The binder covered a largely greasy, helical surface on its target, a DUF3592 domain-containing protein. Aromatic and aliphatic side chains made up most of this surface, with polar groups among them and a few charged residues on adjoining loops.

Target sequence: MSILARFWNLVRVTFLEGMLHRTEDGQRLGFSSRRGWGANLMFAGITGCVIGLAWIAQRAHFELDALTATSEVLEVQEGETSDGDAVYQLTLRWTHEDGTVHVTSPRVKAISYNLPVGTELDIKYDPDNPRDVRVETQEGPWFLPRLILIGSLISFVMGRLLRGNPEA

The starting design, an 88-residue minibinder with two helices: SKKLSKAAKEFIQEFIDGLQELERMANIVESTAEKLLAAAQNAKPKSKKSKEDQELDIEDLKGILVQVRGKLIIAKGLLKMFRDIKAL

The predicted pose of the binder on its target:
């Protein structure tokens, strides 16, 4: 059996086991058992690892040819999340390596983008697609994906331990 | 944006296929649980013990429905993510 086939078998087992497992002592709610919660934590860990690795791969792909520039905030547009919280979209002015001036808005919106007009921000851009502009953060681009991966590995390991010991 | 290789697109398609199978399994679990729940709710118990068993079955089925619906949301979200990646 290939590694990919073993992976999908584990995903299917952990996906279903929390829903369909009955304990030997007569409990009927699968997600209320220790084994069922263990399987759910393993599934959550697998999901988080997939998201974190995909994020890292996408960012690494961007970083291959990305260039840095200093930008100036021209405009801050207020928007809302699906939950109604305020988020802000920046409009930035910056200069491409070819000398042309661009005015672009990063796709990412954030609460922390409520900044004064004229604020200088370090950015990275794709020289072949100047609309793809990303604001540099103090922690760097790898902090959040690594945090998600670590949390997901912890979730998987704790789920494995709970699943292996249904009565502790 | 940078073009993905043929091998990378095929690998991503294998993940899309696996997630689609997971979604199909979840839809079957959801549909079956909904039918069993309706049957359990319409049953007329003949004893106190039979009524207690019916109430436990209803709780179990409601629990299954909550979990499978949540997991369907996850599976659909991951499908969107991988389809968007493949389109690059």
């Amino acid at each position: 059996m290939s590694i990919l086939a073993r992976f999908w078998n584990l995903v299917r087992v952990t996906f279903l086991e929390g829903m369909l497992h009955r304990t030997e002592d007569g409990q009927r709610l699968g997600f209320s058992s220790r084994r069922g919660w263990g399987a759910n934590l393993m599934f959550a860990g697998i999901t988080g690892c997939v998201i974190g690795l995909a994020w890292i791969a996408q960012r690494a792909h961007f970083e291959l040819d990305a260039l840095t520039a200093t930008s100036e905030v021209l405009e801050v547009q207020e928007g809302e999340t699906s939950d109604g919280d305020a988020v802000y979209q920046l409009t930035l002015r910056w200069t491409h390596e070819d000398g042309t001036v661009h005015v672009t808005s990063p796709r990412v919106k954030a609460i922390s983008y409520n900044l004064p007009v004229g604020t200088e921000l370090d950015i990275k851009y794709d020289p072949d697609n100047p609309r793809d502009v990303r604001v540099e953060t103090q922690e760097g681009p790898w902090f959040l994906p690594r945090l998600i991966l670590i949390g997901s590995l912890i979730s998987f390991v704790m789920g494995r331990l709970l699943r292996g010991n249904p009565e502790a | 944006s940078k073009k993905l290789s043929k091998a990378a697109k095929e690998f991503i398609q294998e993940f899309i296929d696996g997630l689609q199978e997971l979604e199909r399994m979840a839809n079957i679990v959801e549909s079956t649980a909904e039918k069993l729940l309706a049957a359990a709710q319409n049953a007329k118990p003949k004893s106190k013990k039979s009524k207690e068993d019916q109430e436990l079955d209803i709780e179990d089925l409601k629990g299954i429905l909550v979990q499978v619906r949540g997991k369907l949301i996850i599976a659909k979200g991951l499908l969107k993510m991988f389809r968007d990646i493949k389109a690059l």

All structures and outcomes described here came from computation, and none was measured in an experiment. Each variant was built on and compared with the best design so far, called the template.

The first variant combined D60W and I74K in helix 2, and was predicted to bind far more weakly than the template. Binder D60 had rested against target R28 and L29, while I74 had grazed target F43 and T47. No reliable pose emerged, so the new contacts were unknown. A charge beside that greasy patch or the bulk of tryptophan could have been responsible.

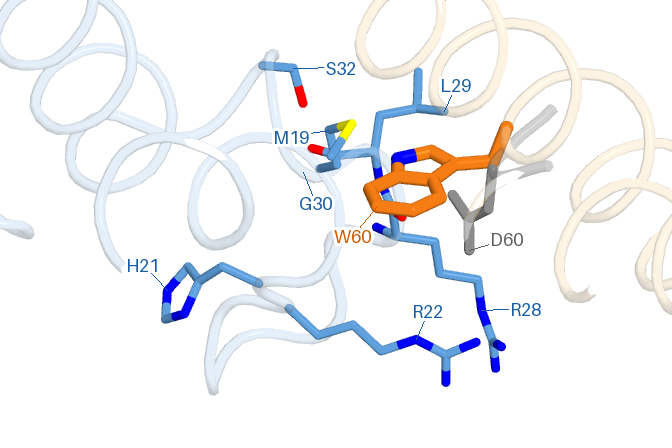
D60W laid onto the earlier design's pose near target R22, R28 and L29, with the old side chain gray, the new one orange and target residues blue. These views use one predicted model apiece and draw its polar contacts as dashes; the description keeps to bonds found in a majority of the models.

Together, A26T in helix 1 and K71N in helix 2 made the modelled binder stick far less tightly. Binder A26 had touched target F15, and K71 had lain against target F15 and F43 while hydrogen-bonding to the F15 backbone and N40. The variant could not be placed with confidence, and neither mutation could be blamed alone.

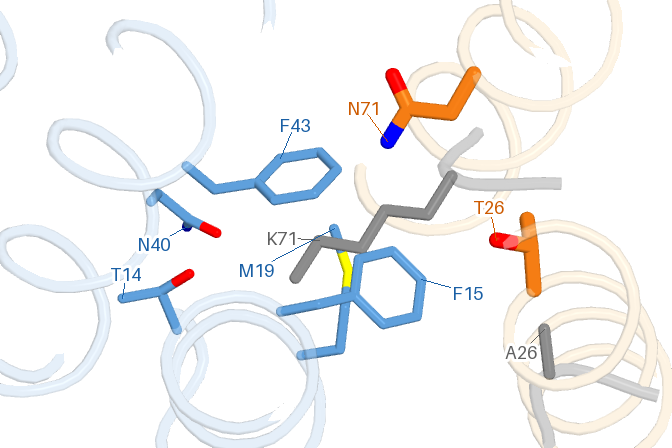
K71N and A26T beside target F15, M19, N40 and F43.

Once A75V and L79I were introduced in helix 2, the predicted interaction strengthened. Neither position had made steady contact before. Binder V75 now reached target F15, while I79 still had no lasting partner. Extra hydrophobic packing on that ring was a plausible cause, though the mutations were not separated. Both entered the template.

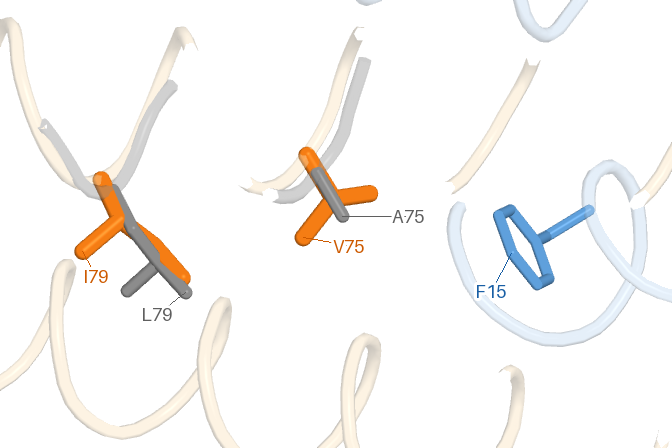
A75V and L79I with target F15.

The L19Y variant, altered in helix 1, was judged better than the template in computed binding. Leucine and tyrosine both lay against target W8, but an aromatic ring may have suited the flat indole better. Nearby, binder F15 regained a contact with target L4 and lost one with V50. Y19 was carried forward.

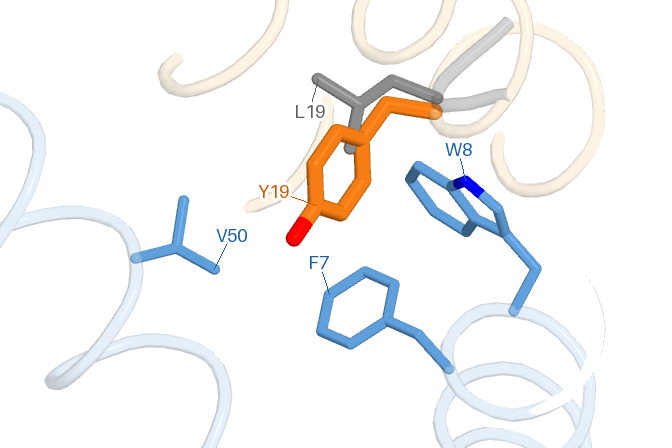
L19Y with target F7, W8 and V50.

Against this template, the variant with V29Y in helix 1 and Q67Y in helix 2 was expected to bind more weakly. Binder Y29 turned a glancing contact into packing on target M19 and L20, with a hydrogen bond to the M19 backbone. Binder Y67 reached target F31, but gave up glutamine's contact with M19 and its hydrogen bonds to N40 and the G18 backbone. The losses may have outweighed the gains.

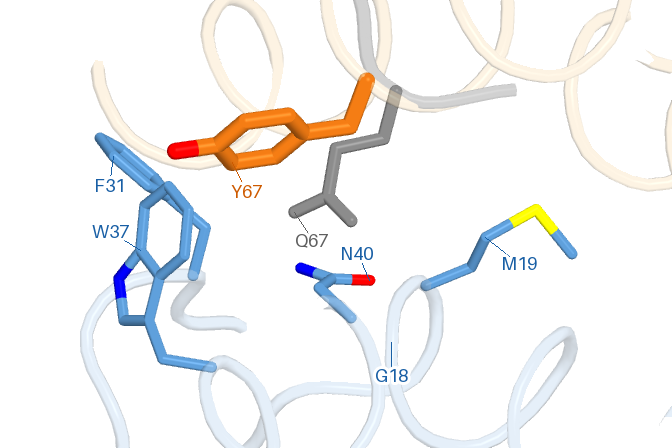
Q67Y among target G18, M19, F31 and N40.

Put simply, A26G left the binder's predicted grip about as it was. Without the alanine methyl, this helix 1 position only brushed target F15, which suggested that the small contact contributed little. The template kept alanine.

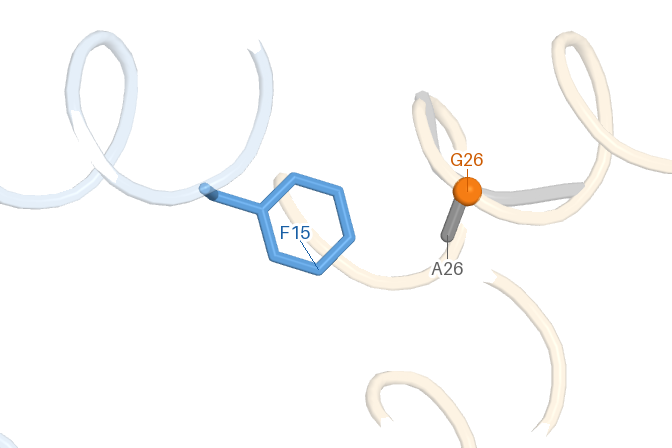
A26G next to target F15.

With G18M in helix 1 and Q67S in helix 2, the modelled interaction weakened. Binder M18 lay against target W8 and R12, where glycine had scarcely reached W8. The short S67 still touched target M19 but lost the hydrogen bonds to G18 and N40. Binder F15 also came away from target L4 and F7, so the cost could have arisen on either helix.

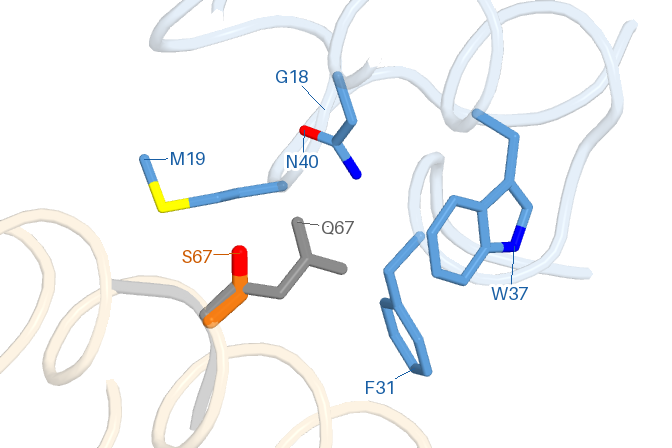
Q67S near target G18, M19 and N40.

K71Y was assessed alone, and its predicted binding was far worse. Tyrosine kept lysine's packing on target F15, M19 and F43 and a hydrogen bond to N40, but lost the bond to the F15 backbone. Elsewhere, binder L22 and M25 parted from target R12, and binder E59 lost its salt bridge to target R28. A rigid ring may have fitted poorly in the space occupied by a slender, flexible chain, unsettling the wider interface.

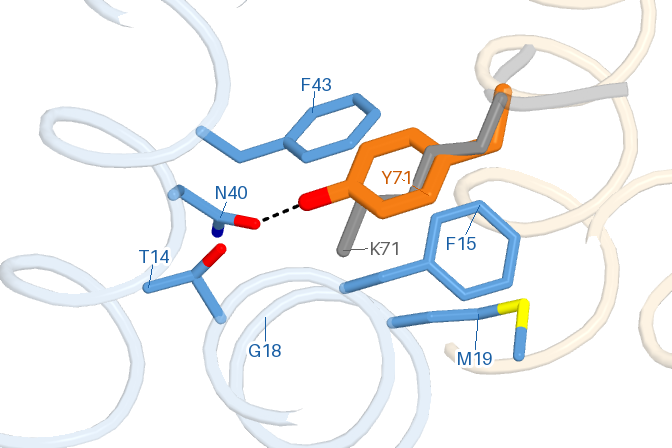
K71Y among target F15, M19, N40 and F43.

The variant pairing L22M in helix 1 with F82Y in helix 2 was computed to bind more weakly than the template. Binder position 22 still met target V11, R12 and F15, and position 82 still met target V50. With the same partners retained, the contacts did not explain the decline.

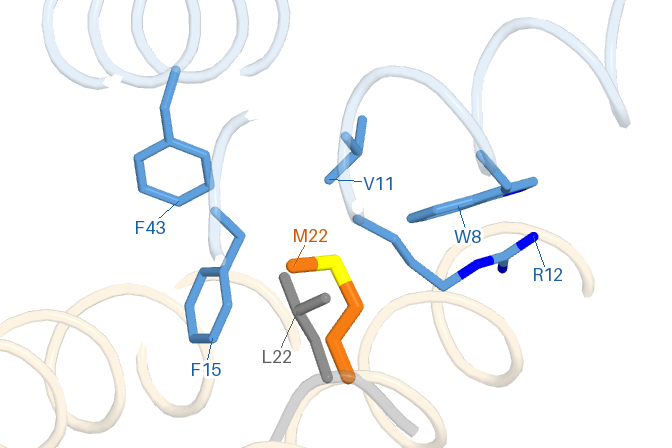
L22M beside target V11, R12 and F15.

K3P in the N-terminal loop and I85L in helix 2 made the binder stick more tightly in the prediction. Binder P3 skimmed target H61, where lysine had made no steady contact, and L85 leaned on target Q58 as isoleucine had. New packing appeared between binder L78 and target T47, and between binder L88 and target Q58 and H61. The ends of the chain may have settled better, though neither mutation could take sole credit. Both joined the template.

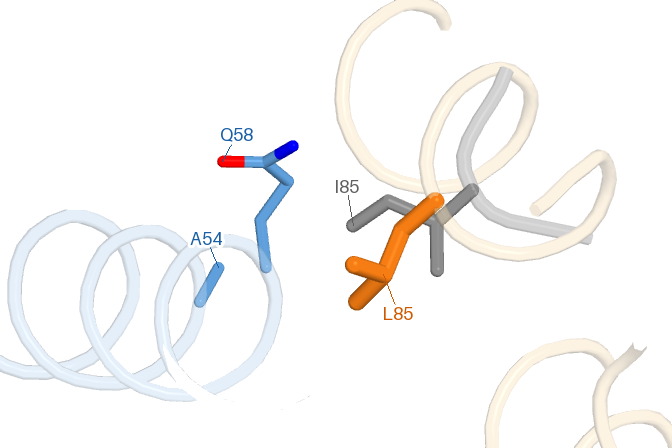
I85L with target A54 and Q58.

Once L56M was introduced in helix 2, the computed interaction persisted essentially unaltered. Either hydrophobic side chain lay along target R28, and added packing from binder D60 on that arginine brought no evident benefit. Leucine stayed.

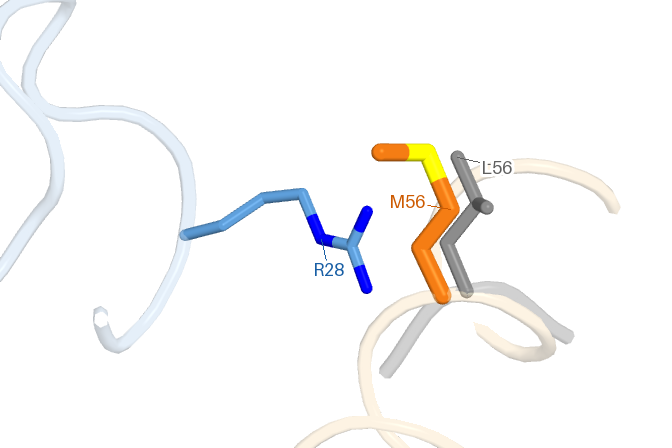
L56M against target R28.

The variant with L22E in helix 1 and M81D in helix 2 was rated far worse in predicted binding. Binder E22 formed a salt bridge with target R12 and touched V11, but lost leucine's contact with target F15. Binder D81 had no steady partner, whereas methionine had covered target I51 and A54. Carboxylates are costly to strip of water, and the salt bridge probably could not repay that cost and the lost hydrophobic packing.

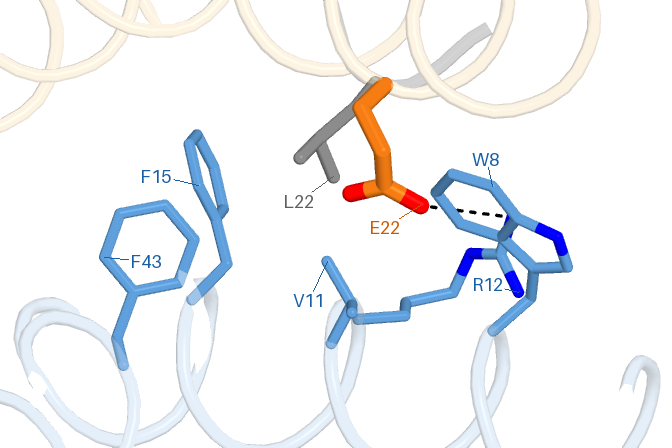
L22E near target V11, R12 and F15.

The V68A variant and the template were predicted to bind about equally. Valine in helix 2 had rested on target M19, which alanine hardly reached, while binder V75 picked up contact with target F15. The smaller side chain was tolerated but not adopted.

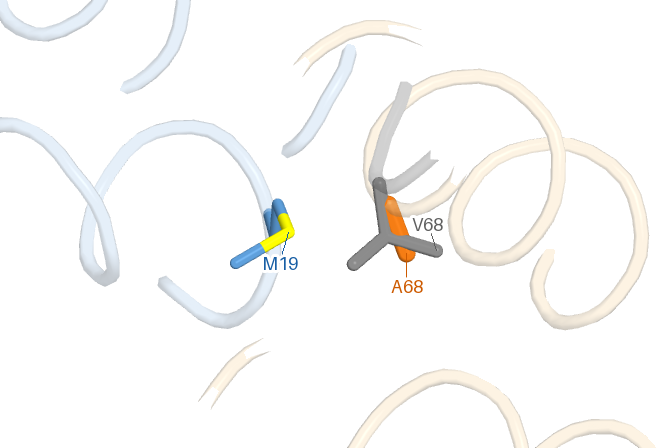
V68A beside target M19.

M25Y in helix 1 and V68M in helix 2 left the modelled binder sticking much as before. Binder Y25 lost methionine's contacts with target R12 and L16, while the longer M68 reached target F15 as well as M19. These changes may have cancelled, or each may have mattered little. Neither was kept.

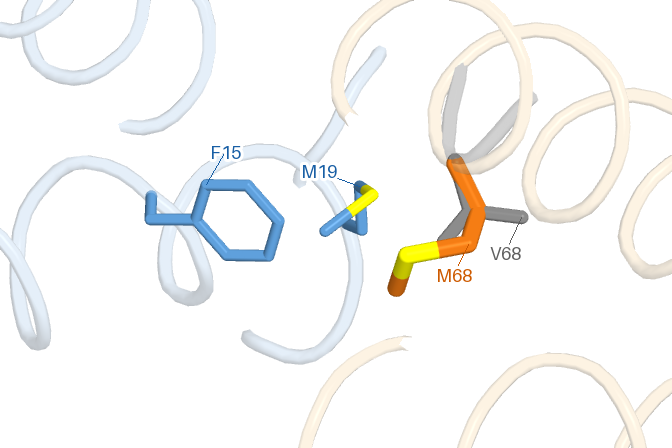
V68M with target F15 and M19.

After Q67F and K71N were made in helix 2, the predicted interaction held at about the same strength. Binder N71 kept only a contact with target F15, and the hydrogen bonds from both positions disappeared. Binder F67, however, spread across target M19, F31, W37 and N40, and binder D57 and D60 gained salt bridges to target R28 and R22, respectively. These additions may have offset the losses. The template was unchanged.

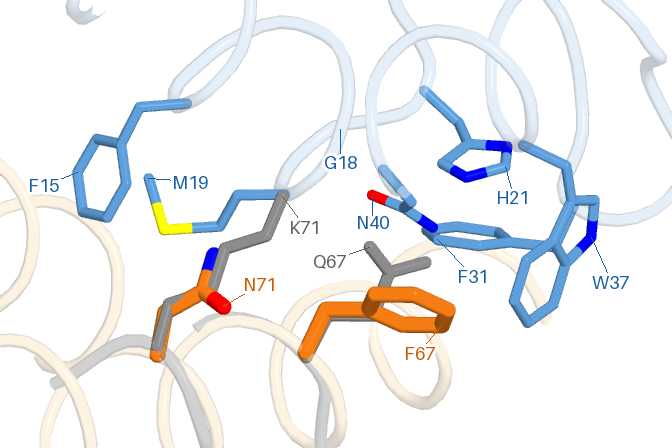
Q67F and K71N among target F15, M19, F31, W37 and N40.

D60L was compared with the template, and its computed binding was judged roughly equivalent. Leucine kept this helix 2 position against target L29 but could not form aspartate's salt bridge with R28, so that charge pair appeared dispensable. Aspartate was retained.

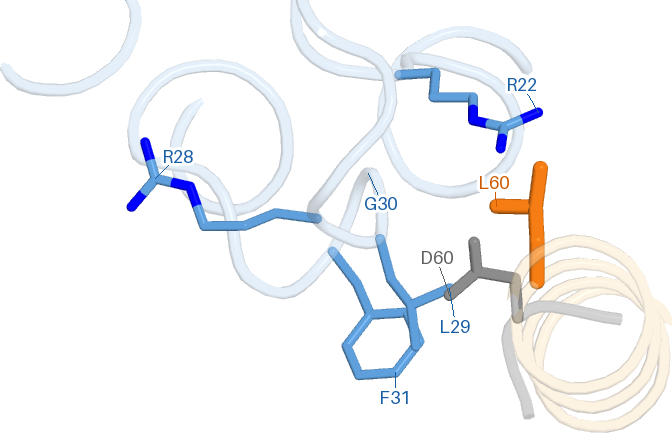
D60L near target R22, R28 and L29.

The best design overall carried K3P, L19Y, A75V, L79I and I85L. It was predicted to bind far better than the start, with a confidently modelled interface.

Final sequence: SKPLSKAAKEFIQEFIDGYQELERMANIVESTAEKLLAAAQNAKPKSKKSKEDQELDIEDLKGILVQVRGKLIIVKGLIKMFRDLKAL

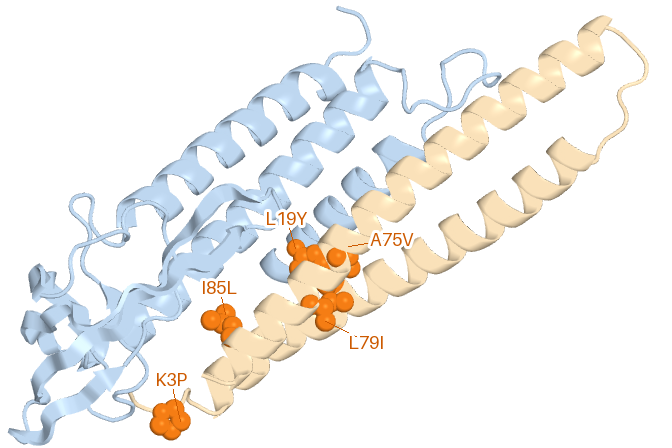
The whole final complex, with the target pale blue, the binder pale orange and side chains that differ from the start shown as orange spheres.

The predictions favored hydrophobic coverage of the target's helices. On binder helix 1, that meant aromatic F15 and Y19 against target W8, and L22 against target R12 and F15. Tyrosine at 19 was the only gain traced to a single mutation. On helix 2, binder L78, M81 and F82 covered target T47, V50, I51 and A54. Binder V75 with I79, and P3 with L85, were favored as pairs.

Around target F15, M19 and N40, the predictions favored binder Q67 and K71, which combined packing with hydrogen bonds, although F67 with N71 was a comparable alternative. Binder positions 26, 56, 60 and 68 were more forgiving, accepting glycine, methionine, leucine and alanine, respectively.

The clearest thing to avoid was tyrosine at binder position 71. New charges facing the greasy surface, at binder positions 22, 74 and 81, also accompanied large predicted losses, as did A26T with K71N. Tyrosine or serine at 67 accompanied smaller losses, as did L22M with F82Y. Apart from K71Y, all of these warnings rested on paired mutations.